User: The target is the HTH dtxR-type domain-containing protein from Hornefia, possibly just one domain of it.

Target sequence: MKLTSSHLKYLLAIYEIAKETPEVSSSGIARKLSVSKPSVSTMLVSLQERGFLVKERYGKVHLTDSGYQIARRISENVDTLVDNLPKTGLALTSGEIHAIACIVATEMPDKNFTSV

Starting minibinder: MTKEEYKEKVKENQKDPEKLLELAEEFVEEEGGEEAKEHFERFKERIKKYNRLKMLIALVMFPMVWVNNQ

Modelled complex:
């Protein structure tokens, strides 16, 4: 596979932002992922070159059909993992739960997760 | 070891990272076999870039979702 876990984290972040707002900006991505704007710019170029998103004027971004399908699958896996992490009995905040779910989902992107 | 037994042992050992890792490895091997063990080891390598707490939690979670997909 030619996509890295970092690529997948960006696609997922864009997908999640798009659920909250009609426009996804590079500054919004930087804030959500806690990375620098130059790092976001570099990654967005890479993802656009691969056909997963389109950069528009004024720093706006949208997913292509291909990018959307990947992000949607990862998001579905995240939702399943979020449902299952509390069942381990570990004391975690909702923020920690989401962060770990994203790690697992992006580091094992080809695995279909089902509810425990 | 059953999934319920695994959960109980995780809860009992929440403050012992080495035991938690041992439990995850044991559950993966017993319930998932060599295929699951191989993926677990590759997953461990992939997540070494995260801080120790996130890495440990992800490793504890792996058997819960992998074994159930068999």
């Amino acid at each position: 596979m030619k996509l890295t876990s970092s690529h997948l984290k960006y696609l997922l972040a864009i997908y999640e932002i798009a659920k909250e707002t009609p426009e996804v900006s590079s500054s919004g991505i930087a804030r959500k992922l806690s990375v620098s704007k130059p790092s976001v710019s570099t990654m967005l170029v890479s993802l656009q070159e691969r056909g997963f998103l389109v950069k528009e004027r004024y720093g706006k971004v949208h997913l292509t059909d291909s990018g959307y399908q990947i992000a949607r699958r990862i998001s579905e896996n995240v939702d399943t993992l979020v449902d299952n992490l509390p069942k381990t009995g570990l004391a975690l905040t909702s923020g920690e739960i989401h962060a770990i779910a994203c790690i697992v989902a992006t580091e094992m992107p080809d695995k279909n997760f089902t509810s425990v | 070891m059953t999934k319920e037994e695994y959960k109980e042992k995780v809860k009992e050992n929440q403050k012992d990272p080495e035991k938690l890792l041992e439990l995850a490895e044991e559950f993966v091997e017993e319930e998932g076999g060599e295929e699951a063990k191989e993926h677990f080891e590759r997953f461990k390598e992939r997540i070494k870039k995260y801080n120790r707490l996130k890495m440990l939690i992800a490793l504890v979670m792996f058997p819960m979702v992998w074994v159930n997909n068999q």

Model: All structures and outcomes here are model predictions, so experiments might show something different.

User: What do K11R and F62G do to the starting binder?

Model: Together they are predicted to be harmless, but no better, so the start stays. In helix 1, Lys11 only grazes the target's Thr88, whereas arginine packs against it and hydrogen-bonds to the target's Lys87 backbone. In helix 4, glycine gives up Phe62's contact with target Met108. The gain and loss may cancel.

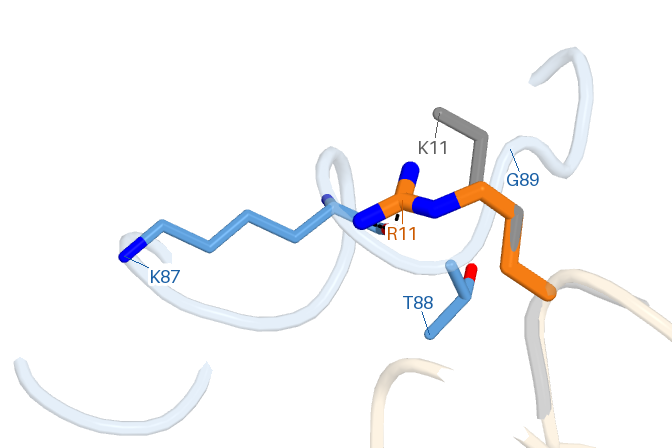
K11R near target Lys87, Thr88 and Gly89, with the old side chain gray, the new one orange and target residues blue. The close-ups each come from a single predicted structure, whose polar contacts are dashed; the text goes by what most predictions agree on, which may be fewer bonds.

User: How about K7Q with M64V?

Model: This variant greatly outperforms the start in silico and becomes the best design so far. Like the lysine before it, Gln7 in helix 1 lies against target Lys87, but it adds a hydrogen bond to target Asn84 and removes a positive charge beside another. In helix 4, Met64 touched the target's Thr88 and Val116, while valine meets Asn84. The binder also shifts, and neither change can be credited alone.

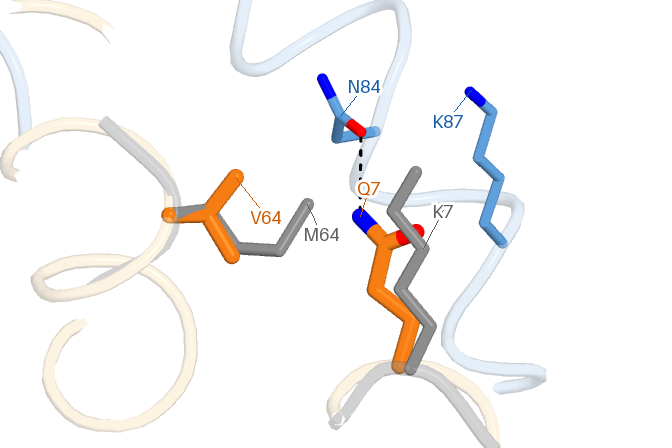
K7Q and M64V beside target Asn84 and Lys87.

User: And F62N on top of that?

Model: It is predicted to be very harmful and is dropped. Phe62 rested on the target's Met108, and with asparagine no reliable binding position emerges. Since glycine was tolerated alongside K11R, a polar group in greasy surroundings may matter more than the missing ring.

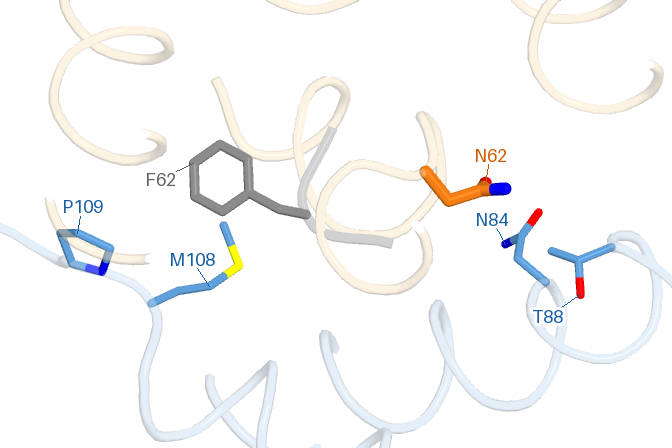
F62N overlaid on the earlier pose, with target Asn84, Thr88, Met108 and Pro109.

User: What happens with I47T and K49F?

Model: The pair badly underperforms in silico and is discarded. Ile47 in helix 3 packed against target Glu107, while Lys49 in the following loop made a salt bridge to it and a hydrogen bond to target Ser5. Phenylalanine can make neither bond, a plausible cost, but the variant's placement is too uncertain to interpret.

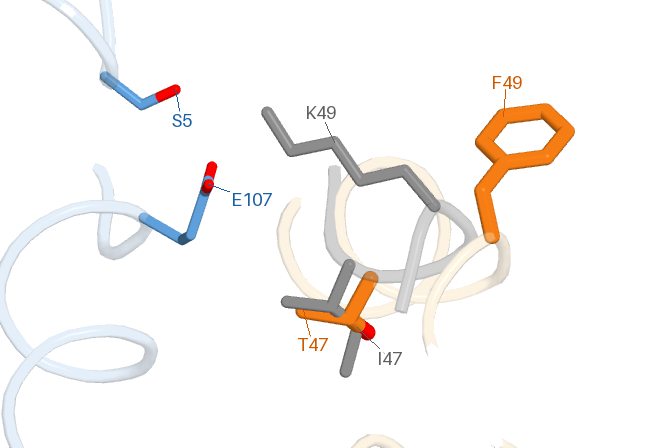
K49F and I47T overlaid on the earlier pose, with target Ser5 and Glu107.

User: What about F62Y?

Model: That is predicted to be harmful, so Phe62 stays. Tyrosine still packs against target Met108, though the binder's Asn68 loses contact with target Thr80. The added hydroxyl may be unwelcome, but the contacts offer no clear explanation.

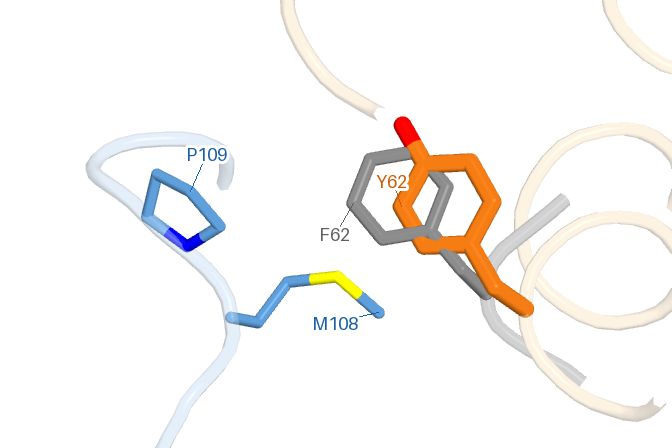
F62Y beside target Met108 and Pro109.

User: How do V10S and N69E fare?

Model: They underperform by a wide margin in silico and are not kept. Val10 in helix 1 packed against target Thr88, which the smaller, polar serine only brushes. In helix 4, Glu69 trades Asn69's hydrogen bond with target Asn77 for a salt bridge with target Lys111. The binder moves, and its Gln7 loses both target partners.

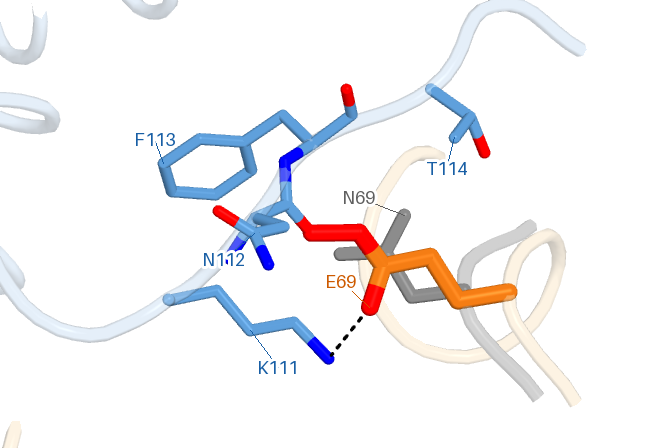
N69E near target Lys111, Asn112, Phe113 and Thr114.

User: And R46N with I57Y?

Model: This combination is predicted to be harmful and is set aside. In helix 3, Asn46 keeps Arg46's hydrogen bond to the target's Glu107 backbone but loses its packing and salt bridge. In helix 4, Tyr57 meets the same hydrophobic target residues as isoleucine: Leu90, Leu92 and Ile100. Lost charge or added bulk could be responsible.

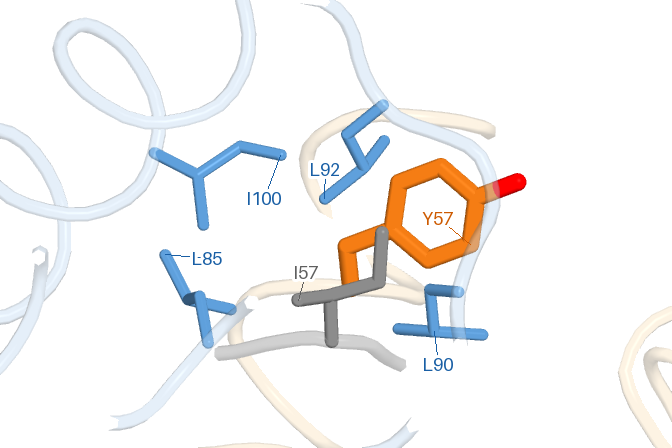
I57Y among target Leu85, Leu90, Leu92 and Ile100.

User: What does Q7Y do?

Model: It outperforms the best design so far in silico and is carried forward. Tyr7 preserves glutamine's hydrogen bond to target Asn84 and contact with Lys87, and now also packs against the target's Asn84 and Thr88. A broad ring with a polar tip seems to suit this partly polar surface.

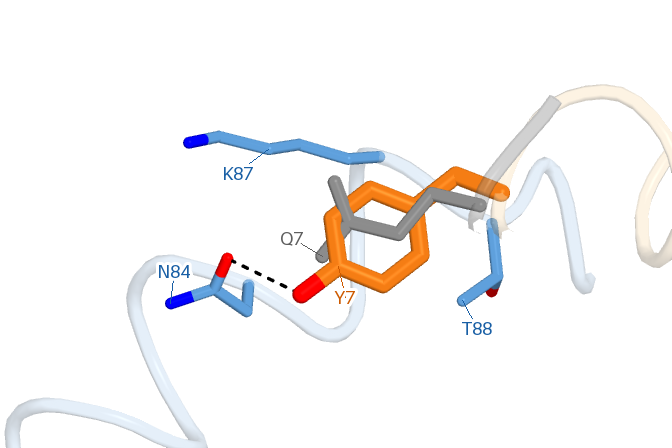
Q7Y against target Asn84, Lys87 and Thr88.

User: What if Y6F is combined with Y7Q?

Model: The pair is predicted to be strongly harmful and is rejected. Binder position 6, in helix 1, has no lasting target contact with either ring. Gln7 holds only target Lys87, giving up Tyr7's contacts with Asn84 and Thr88, and the binder shifts. That loss may contribute, although Y6F could act indirectly.

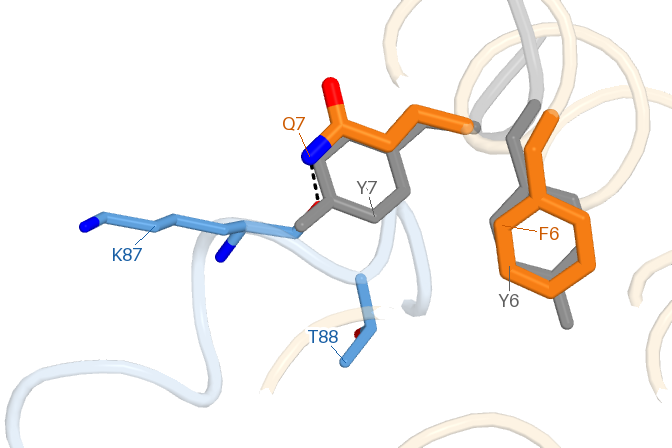
Y7Q and Y6F, with target Lys87 and Thr88.

User: How about K54M and V65G, both in helix 4?

Model: They are predicted to be helpful, and this variant becomes the best design so far. Lys54 touched only target Ile103, whereas the uncharged Met54 also covers Ala99 and Ile100, a hydrophobic patch. Gly65 gives up valine's packing on the target's Asn77, Leu81 and Met108, but its backbone hydrogen-bonds to Asn77. The binder's neighboring Val64 and Trp66 gain contacts, perhaps because the helix settles closer. Either change could supply the benefit.

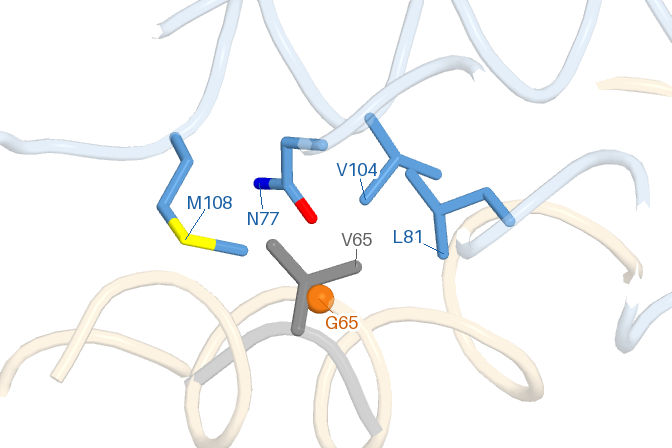
V65G near target Asn77, Leu81, Val104 and Met108.

User: What does G65F do from there?

Model: It underperforms in silico, so Gly65 remains. The ring reaches the target's Asn77, Leu81, Val104 and Met108, but the backbone hydrogen bond disappears, and the binder's Val64 and Trp66 lose contacts. Bulk here may prop the helix away from the target.

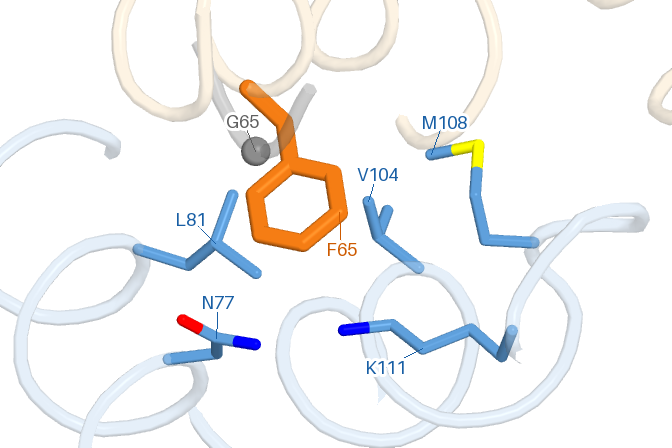
G65F among target Asn77, Leu81, Val104, Met108 and Lys111.

User: And K3E with Y6F?

Model: These helix 1 changes are predicted to be harmful and are left out. Binder position 3 only skims target Asn84 with either charge, and position 6 still lacks a steady partner. Gly65's hydrogen bond is lost farther away, but local contacts don't explain the result.

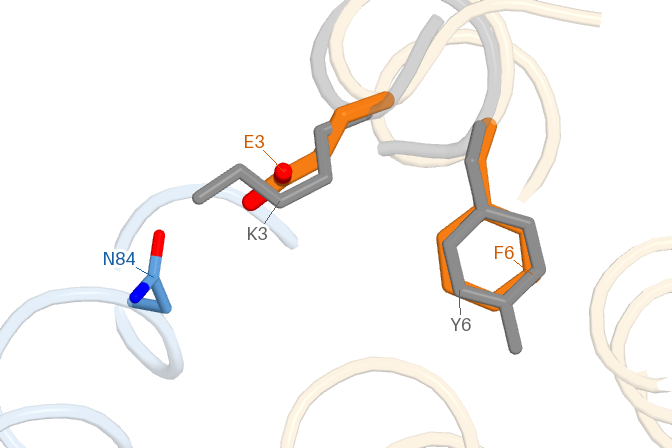
K3E and Y6F, with target Asn84.

User: What about F43A and N69Y?

Model: This variant severely underperforms in silico and is not adopted. Phe43 in helix 3 spans the target's Val104, Glu107, Met108 and Pro109, while alanine holds none of them. Tyr69 packs against target Asn77, replacing Asn69's contact with Met108 and hydrogen bond to Asp110. Losing the Phe43 ring looks costly, though its effect isn't isolated.

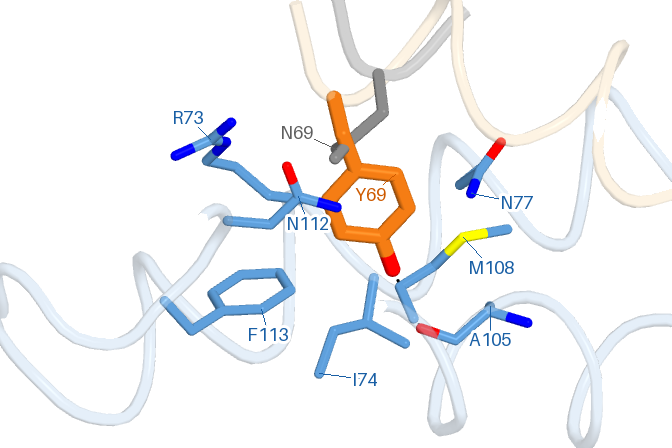
N69Y with nearby target residues, including Asn77 and Met108.

User: How do Y6F and Y7Q fare now that Met54 and Gly65 are present?

Model: Again they are predicted to be very harmful, and both tyrosines stay. The binder's Phe6 finds no stable partner, and Gln7 merely brushes target Lys87 and Thr88, with no bond to Asn84. The binder shifts, consistent with Tyr7 helping to anchor it.

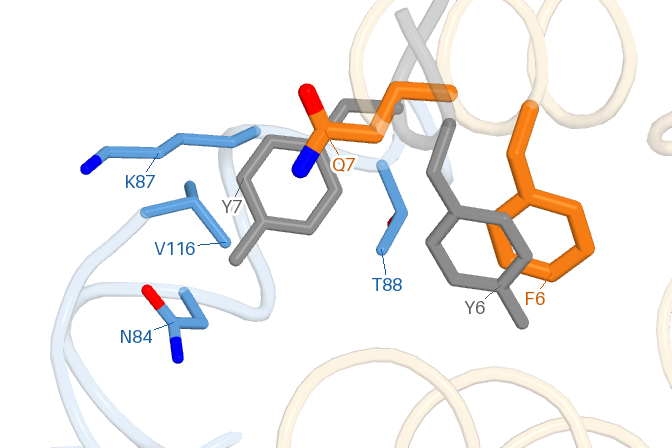
Y7Q and Y6F, with target Asn84, Lys87, Thr88 and Val116.

User: And K3E with F62N?

Model: In silico the pair underperforms heavily, so it is dropped. The binder's Glu3, like Lys3, hardly reaches target Asn84. Asn62 loses phenylalanine's packing on target Met108 and only grazes Val104. This fits the earlier result for F62N alone, although K3E may contribute.

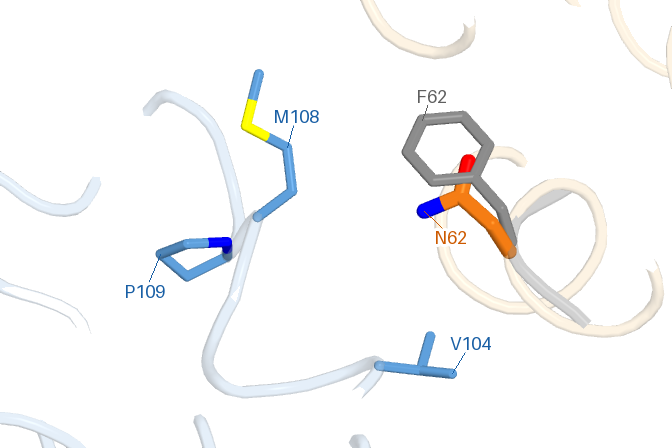
F62N near target Val104, Met108 and Pro109.

User: What do A58L and G65F do?

Model: A strongly harmful effect is predicted, and neither is kept. In helix 4, Leu58 presses on target Ile100 and Ile103, which alanine only skimmed. Phe65 again swaps the backbone hydrogen bond for packing around target Leu81 and Met108. The binder's Val10, Phe43 and Ile47 lose contacts, suggesting that the extra bulk disturbs the wider fit.

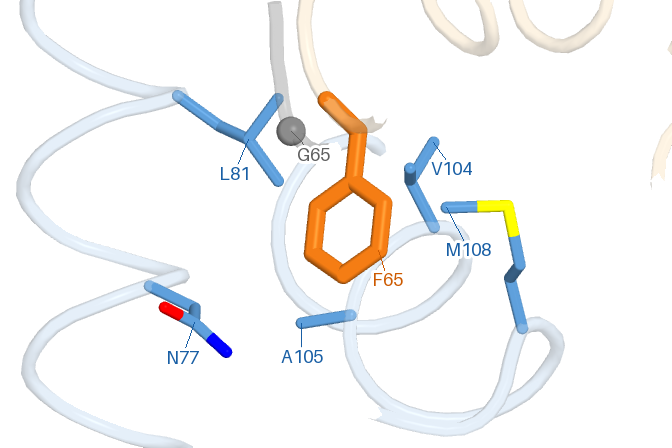
G65F among target Asn77, Leu81, Val104, Ala105 and Met108.

User: Which design is best overall, and what does this target want?

Model: The design carrying K7Y, K54M, M64V and V65G is best. It far outperforms the start in silico, with a confidently predicted interface.

Its sequence: MTKEEYYEKVKENQKDPEKLLELAEEFVEEEGGEEAKEHFERFKERIKKYNRLMMLIALVMFPVGWVNNQ

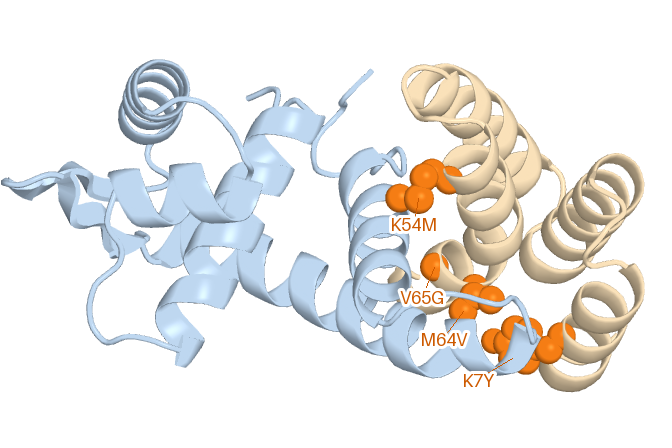
The final complex, with the target pale blue, the binder pale orange and side chains differing from the start as orange spheres.

The predictions favor tyrosine at binder position 7, hydrogen-bonding to target Asn84 and covering Lys87 and Thr88, with Val10 nearby. Along helix 4, they favor nonpolar side chains: Met54 and Ile57 around target Ile100, Met61 and Val64 around Leu81, and Phe62 on Met108. Small residues appear to suit positions 58 and 65, with the Gly65 backbone bonding to target Asn77.

The binder's Phe43 covers the patch around target Met108, while its Arg46, Lys49 and Tyr50 give target Glu107 salt bridges and hydrogen bonds. Support for positions 43, 46 and 49 comes from paired changes, so it is less certain.

The predictions argue against asparagine or tyrosine at 62, a bulky ring at 65, and removing the positive charges around Glu107. Extra contacts appear to help only when the rest of the interface stays seated.